# Fitting a nanobody to a Haloarchaeobius HTH domain-containing protein

This site on an HTH domain-containing protein from Haloarchaeobius posed a mixed chemical problem. Hydrophobic strand residues lay alongside an acidic stretch of helix and a loop bearing both hydroxyls and nonpolar rings. A nanobody had to cover the greasy surfaces without stranding the polar groups.

Target sequence: MAPTDSHPTDTRTAELWVRSHSPFGAAPERATVLDSLETLEEAGYFDDVAARLWGKRVGLSTMAARTEEGTEILDRVTDFRTWAERNDATIDQFFEKRMMDSQLVNESYLVQELPTLALAEYENGEVVHVAPCIIDGTLQTVEDRVATIEADAEGEIAQRELAPASVR

Starting nanobody: QVQLVEYGGGSVQAGGYLRLSCVASGSLSSDYAIGWYRQAPGKERELVASINYDGNAEYADSVKGRFTISRDNAKNTVYLQMNSLKPEDTAVYYCAAINELRNRVDYWGQGTQVTVSS

Structure prediction before any mutation:
């Protein structure tokens, strides 16, 4: 059976990736996004919400790429790019690759740059949306996507409560 | 749920050194930065050193070059090496777990007294 829509029996999860920042400096405002996602998890819209930290970049041929965290991050970015290609979305300007030079070993290597905030949504283990992205020339921020998810969740929850004694 | 316990406070003469430890019960996950705060009598509590989940350390100007923060994730322990101590470093030192996702301190230690006499 091929799924065509999200259904109540589907496993729906989200990952929020947040860049680490200095507690001595000004911090980006991101607590509202995490609060919204956790509320959706408590309401049963998401089966799981995970929040993760990442740095500014990961070297693709460095020891950092071989750590458990580095491997996981690079696997995620590969999945996000696959989703973008399949959906005619663009994420490249938020996930740039750059060449860097190491003066110590006289070699060049690629780095994967990472955004300050990213949201990935999954259904049954498959990526179904990534933010930020550009679709049809329109930027979809993480905040824009969360607002859309909240509206969808309100409609879905309301439908389930129309006749809880006889329909549920 | 994390409880933080500080060790290593005490009295020392100016120019001396102390090493504080902060041990977490439960997991000090990669989602938390650890900060050392201090509060001198009659003053506000201030952040003096922090270390994020990547291992990057930062310091207040007043302690830069004298204090070193380090993290041993396998032991759920963060250390503050305090060298070249001055009487103005006298304070209660608190370990804090800073929730980087929410930009707030979620857990405080009970504090350990550091006294630097001239």
């Amino acid at each position: 059976m091929a799924p065509t829509d999200s259904h109540p029996t589907d496993t729906r999860t989200a990952e929020l990736w947040v860049r680490s920042h200095s507690p001595f400096g000004a911090a980006p405002e991101r607590a509202t996004v995490l609060d919204s996602l956790e509320t959706l998890e408590e309401a049963g819209y998401f089966d799981d919400v995970a929040a993760r930290l990442w740095g500014k970049r990961v070297g693709l041929s460095t020891m950092a790429a071989r750590t458990e965290e580095g491997t996981e991050i690079l696997d995620r970015v590969t999945d996000f790019r696959t989703w973008a290609e399949r959906n005619d979305a663009t994420i490249d300007q938020f996930f740039e690759k750059r060449m860097m030079d190491s003066q110590l070993v006289n070699e060049s290597y690629l780095v994967q740059e990472l955004p300050t905030l990213a949201l990935a949504e999954y259904e049954n283990g498959e990526v179904v949306h990534v933010a930020p992205c550009i679709i049809d020339g329109t930027l979809q921020t993480v905040e824009d996507r969360v607002a859309t998810i909240e509206a969808d969740a309100e409609g879905e929850i309301a439908q389930r409560e129309l006749a809880p004694a006889s329909v549920r | 749920q994390v409880q933080l316990v500080e060790y290593g406070g005490g009295s020392v003469q100016a120019g001396g050194y102390l090493r504080l430890s902060c041990v977490a019960s439960g997991s000090l996950s990669s989602d938390y930065a650890i900060g050392w705060y201090r509060q001198a009598p009659g003053k506000e509590r201030e952040l003096v050193a922090s270390i994020n989940y990547d291992g990057n350390a930062e310091y207040a100007d007043s302690v830069k070059g004298r204090f070193t923060i380090s993290r041993d994730n396998a032991k759920n322990t963060v250390y503050l090496q305090m060298n070249s101590l001055k009487p103005e470093d006298t304070a209660v030192y608190y370990c804090a777990a800073i929730n980087e996702l929410r930009n707030r301190v979620d857990y405080w230690g009970q504090g350990t007294q550091v006294t630097v006499s001239s």

Residues are numbered sequentially along each chain, not by an antibody scheme. However plausible they seem, all structures and binding effects here were computed, not measured.

## 1. I98M and R102N

With I98M and R102N, the nanobody was likely a poorer binder than the starting design. In its CDR3 loop, Ile98 had rested on target Pro23, while Arg102 lay against Leu34 and formed salt bridges with Asp35 and Glu38. The mutant could not be placed reliably. Short, neutral asparagine cannot form such bridges, although the methionine may also have mattered.

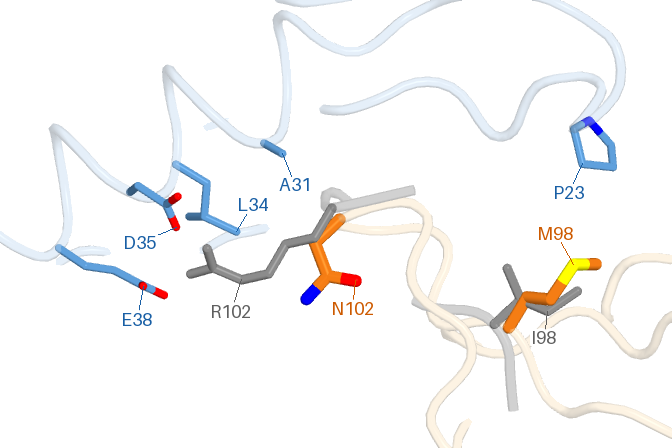
I98M and R102N near target Pro23, Leu34, Asp35 and Glu38, with old side chains gray, new ones orange and target residues blue. Throughout, dashed lines are the polar contacts of just the one model drawn; only those that persist from model to model count as bonds in the text.

## 2. L101V and R102I

Predicted affinity went down with L101V and R102I. Binder Leu101 had covered the target's strand residues Val18, Ala51 and Leu53. No dependable binding position emerged, perhaps because valine offered less reach and isoleucine no charge for the acidic helix.

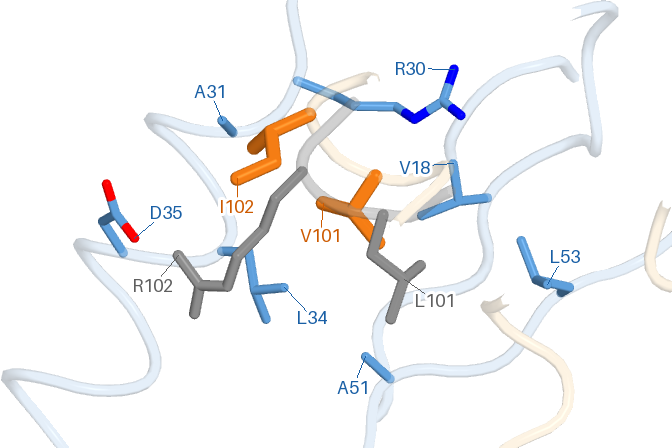
L101V and R102I, overlaid on the earlier pose, near target Val18, Leu34, Asp35, Ala51 and Leu53.

## 3. L101I and R102N

The L101I and R102N mutant was predicted to underperform the starting design. Isoleucine preserved the size and greasiness of binder Leu101, whereas asparagine removed the charge facing target Asp35 and Glu38. The complex was too uncertain to interpret, but suspicion fell on the repeated loss of Arg102.

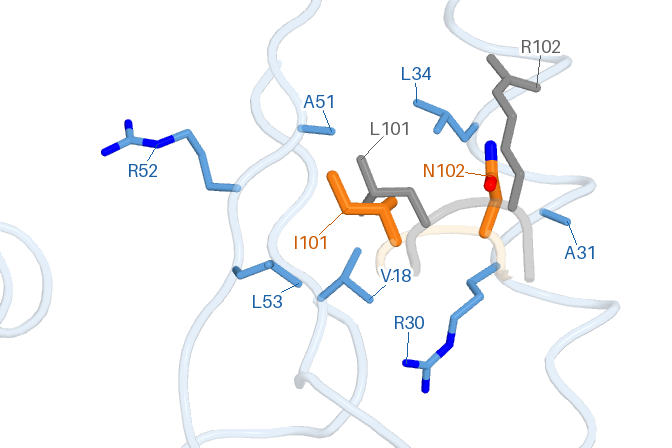
L101I and R102N near target Val18, Leu34, Ala51 and Leu53.

## 4. L101F and N103R

After L101F and N103R, expected affinity stood below that of the starting design. Binder Asn103 had only grazed target Ala27, and the mutant's placement was unresolved. Phenylalanine may have been too bulky for the strand patch, or the new arginine may have been repelled by target Arg30.

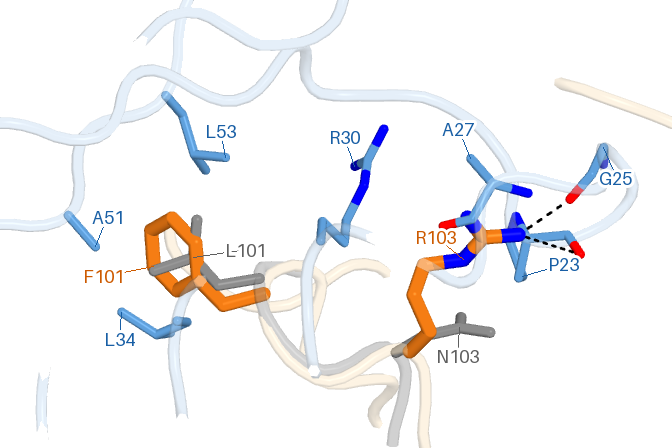
L101F and N103R near target Ala27, Arg30, Ala51 and Leu53.

## 5. S30V and E100W

S30V and E100W likely made a weaker binder. Ser30 in CDR1 had merely brushed target Leu53, but Glu100 in CDR3 lay against it, hydrogen-bonded to Ser20 and made a backbone hydrogen bond with Arg30. No trustworthy complex emerged, possibly because tryptophan crowded this partly polar spot.

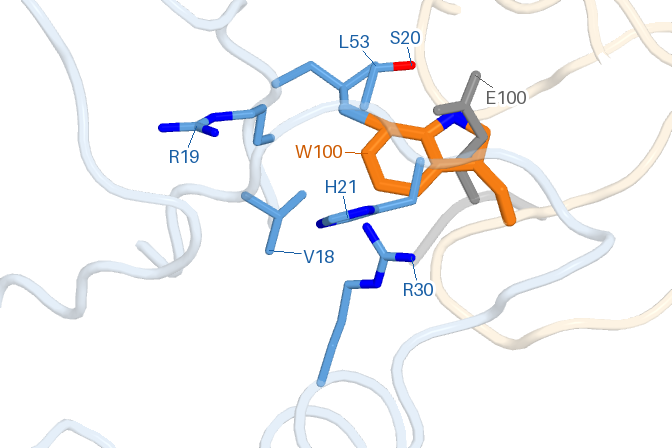
E100W near target Ser20, Arg30 and Leu53.

## 6. Y53V and Y59F

Predicted affinity stayed about flat with Y53V and Y59F in CDR2. Binder Tyr53 had leaned on target Ser20, Leu53 and Trp54. Valine kept only Leu53, while binder Glu100 settled against Ser20. Phe59, like the tyrosine before it, skimmed target Phe24. The large ring at 53 thus seemed dispensable, but the starting design remained the best design so far.

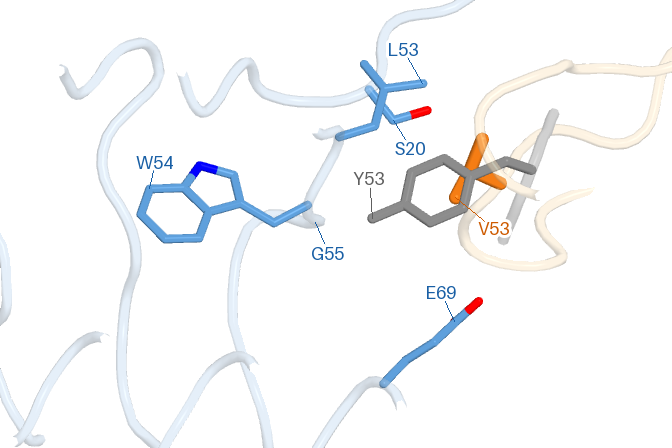
Y53V near target Ser20, Leu53 and Trp54.

## 7. S30F and E58R

The S30F and E58R mutant was predicted to bind less well than the starting design. Glu58 in CDR2 had hydrogen-bonded to target Ser22 and nestled against it and Phe24. Reversing that charge may have disrupted the fit, as might a large ring at binder position 30. The uncertain model could not distinguish these explanations.

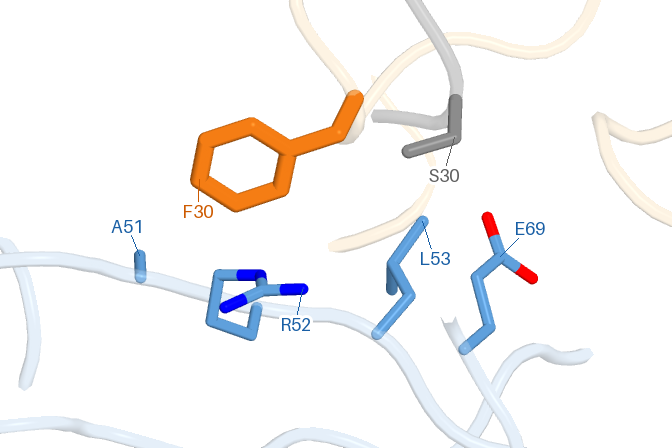
S30F, overlaid on the earlier pose, near target Arg52, Leu53 and Glu69.

## 8. S50W and E100S

After S50W and E100S, computed affinity stood roughly level with the starting design, which was retained. In CDR2, Trp50 extended serine's contact with target Pro23 to Ser22 and Phe24, although binder Glu58 stopped packing against Ser22. Ser100 still touched target Leu53 but lacked glutamate's hydrogen bonds. Added burial may have offset lost polar contacts.

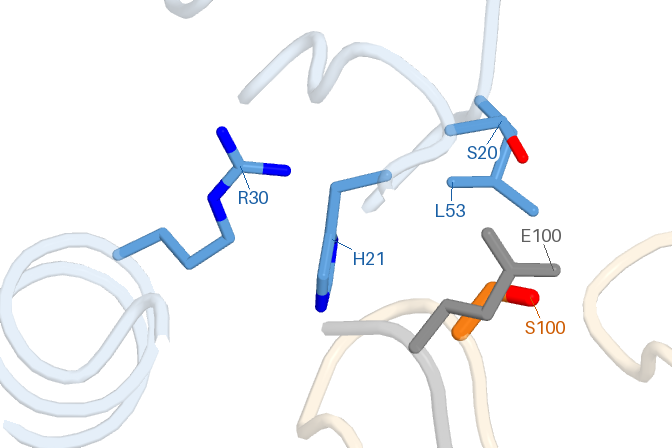
E100S near target Ser20, Arg30 and Leu53.

## 9. S30D and R102Q

With S30D and R102Q, the nanobody was likely a poorer binder, and it found no convincing position on the target. Glutamine reaches farther than asparagine but is equally neutral, suggesting that target Asp35 and Glu38 favored a positive partner. The new acid in CDR1 could also have contributed.

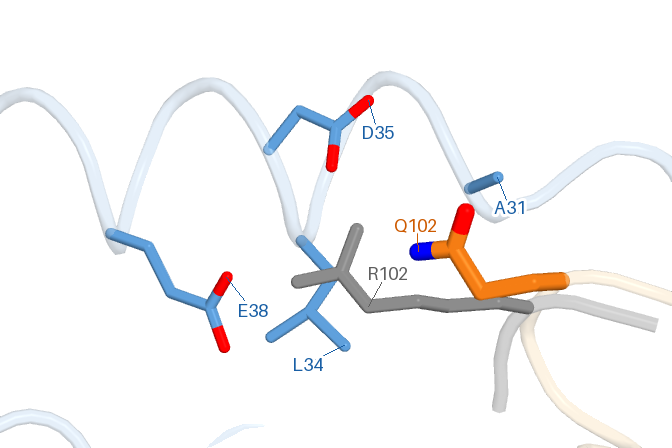
R102Q, overlaid on the earlier pose, near target Leu34, Asp35 and Glu38.

## 10. D54G and L101I

Predicted affinity went up with D54G and L101I, and this mutant became the best design so far. Binder Ile101 kept leucine's contacts, added target Arg52 and made a backbone hydrogen bond with Arg30. Binder Asn103 gained packing against His21, while Glu100 lost its hydrogen bond to Ser20. In CDR2, Asp54 had only grazed the target, and glycine made no lasting contact.

Isoleucine's branching may have suited the strands, though glycine's flexibility could also have helped. In hindsight, mutant 3 probably suffered from R102N.

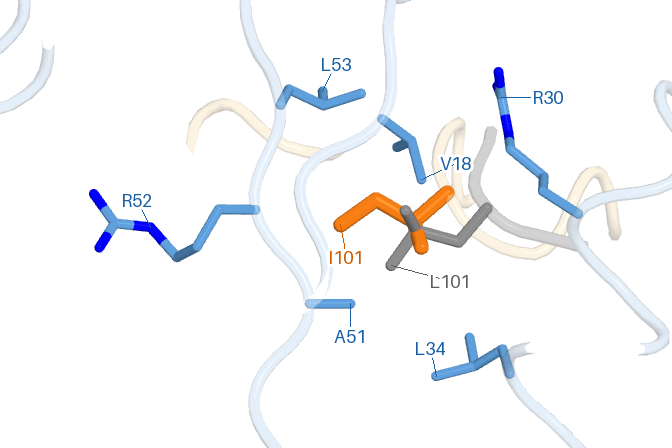
L101I near target Val18, Arg30, Ala51, Arg52 and Leu53.

## 11. D31V and R102N

The D31V and R102N mutant was predicted to fall far short of the best design so far. Asp31 in CDR1 had rested on target Leu53, and Arg102 had lain against Leu34 while pairing with Glu38. Once more, a mutant lacking that arginine could not be placed reliably, although the valine's share was unknown.

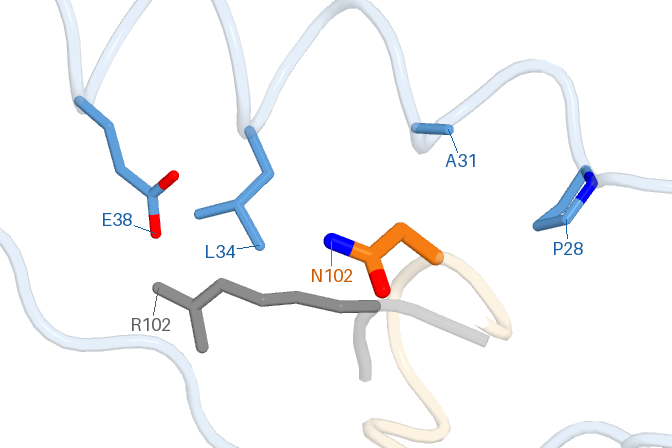
R102N near target Leu34 and Glu38.

## 12. I101L and N103D

After I101L and N103D, expected affinity stood below that of the best design so far. Returning to leucine cost the contact with target Arg52 and the backbone hydrogen bond with Arg30. Binder Asp103 kept asparagine's hydrogen bond to His21 and gained a salt bridge with Arg30, but left Ala27. The new charge pair apparently did not cover the losses.

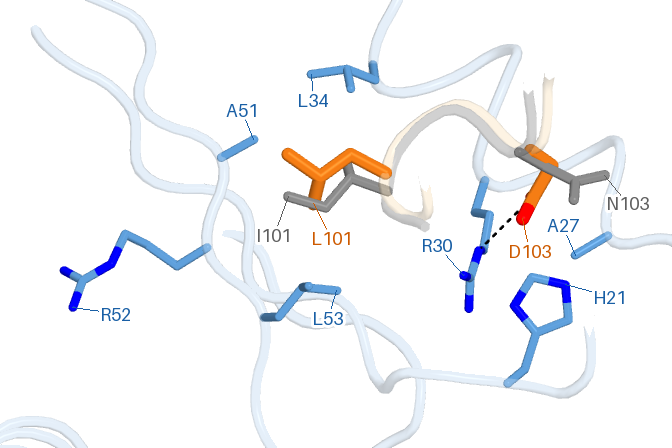
I101L and N103D near target His21, Ala27, Arg30, Arg52 and Leu53.

## 13. S30K and I98L

S30K and I98L likely made a weaker binder than the best design so far. Binder Lys30 formed a salt bridge with target Glu69, which serine had only brushed, and Leu98 still met Pro23. Glu100 regained its hydrogen bond to Ser20, but Ile101 lost Val18 and its backbone bond with Arg30. A subtle CDR3 shift may have outweighed the gains.

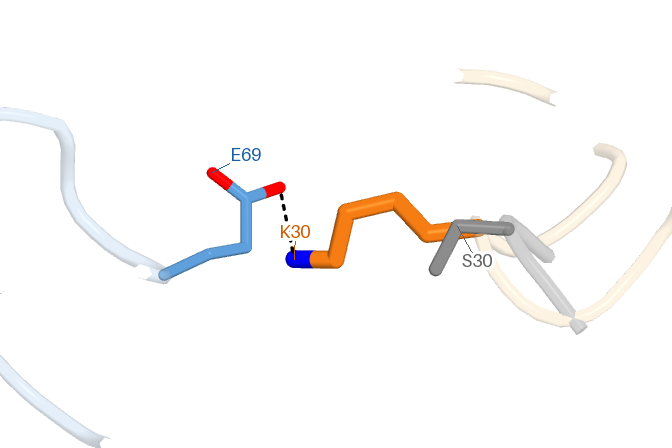
S30K near target Glu69.

## 14. E58D and Y59A

Predicted affinity rose with E58D and Y59A, and both were carried forward. The shorter binder Asp58 kept the hydrogen bond to target Ser22 and contact with Phe24, but no longer packed against Ser22. Ala59, like tyrosine, scarcely met Phe24. Binder Ser50 gained contact with Pro23 and Glu100 hydrogen-bonded to Ser20, while Asn103 stopped packing against His21. Smaller side chains may have let CDR2 settle against the target loop.

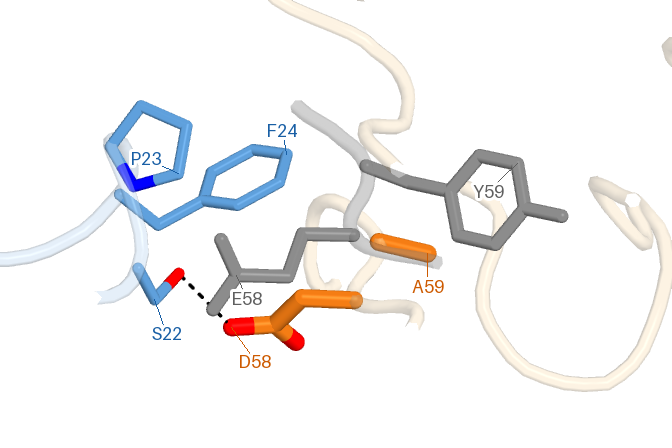
E58D and Y59A near target Ser22, Pro23 and Phe24.

## 15. N103D and V105I

The N103D and V105I mutant was predicted to outperform the best design so far, and replaced it. Binder Asp103 kept the His21 and Ala27 contacts and turned asparagine's hydrogen bond with target Arg30 into a salt bridge. Binder Asn52 gained a hydrogen bond to Ser20, while Ile101 lost its backbone bond with Arg30. Neither valine nor isoleucine at 105 held a steady target contact.

Charge pairing plausibly helped, which would implicate I101L in mutant 12, but N103D was never tested alone.

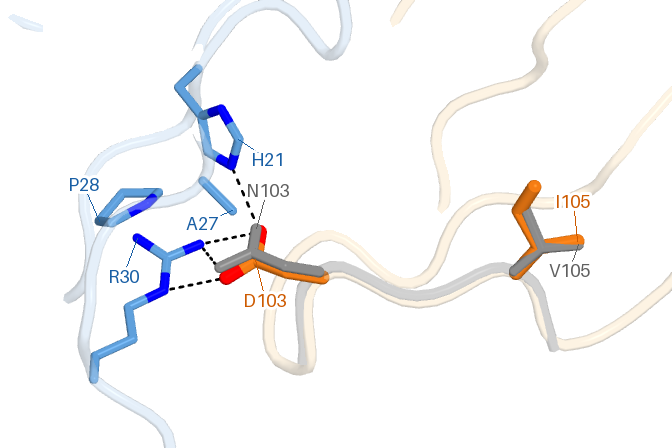
N103D and V105I with target His21, Ala27, Pro28 and Arg30.

## What the target wants from a binder

The best design overall carried D54G, E58D, Y59A, L101I, N103D and V105I. It was predicted to bind far better than the starting nanobody, with moderate confidence in the modelled interface.

Final nanobody: QVQLVEYGGGSVQAGGYLRLSCVASGSLSSDYAIGWYRQAPGKERELVASINYGGNADAADSVKGRFTISRDNAKNTVYLQMNSLKPEDTAVYYCAAINEIRDRIDYWGQGTQVTVSS

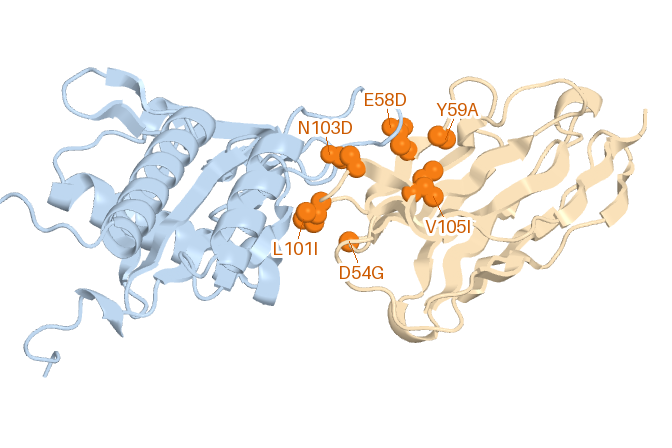
The whole final complex, with the target pale blue, the binder pale orange and side chains that differ from the start as orange spheres.

The predictions favored a CDR3 matched to each patch. Binder position 101 suited isoleucine, which finally lay against target Leu34, Ala51, Arg52 and Leu53. Position 102 suited arginine, long and positive enough to pair with Asp35 and Glu38. Acids at 100 and 103 served Ser20, His21 and Arg30.

Along the target loop, the models favored hydrophobic cover for Pro23 and Phe24, supplied by binder Leu47, Ala60 and Ile98 with help from Ser50. Short polar side chains, binder Asn52 and Asp58, satisfied Ser20 and Ser22.

Above all, the predictions argued against giving up Arg102. They also discouraged large aromatics at 100 or 101, arginine at 58 or 103, and replacing Ser30. Because every replacement came paired with another, these preferences remained inferences.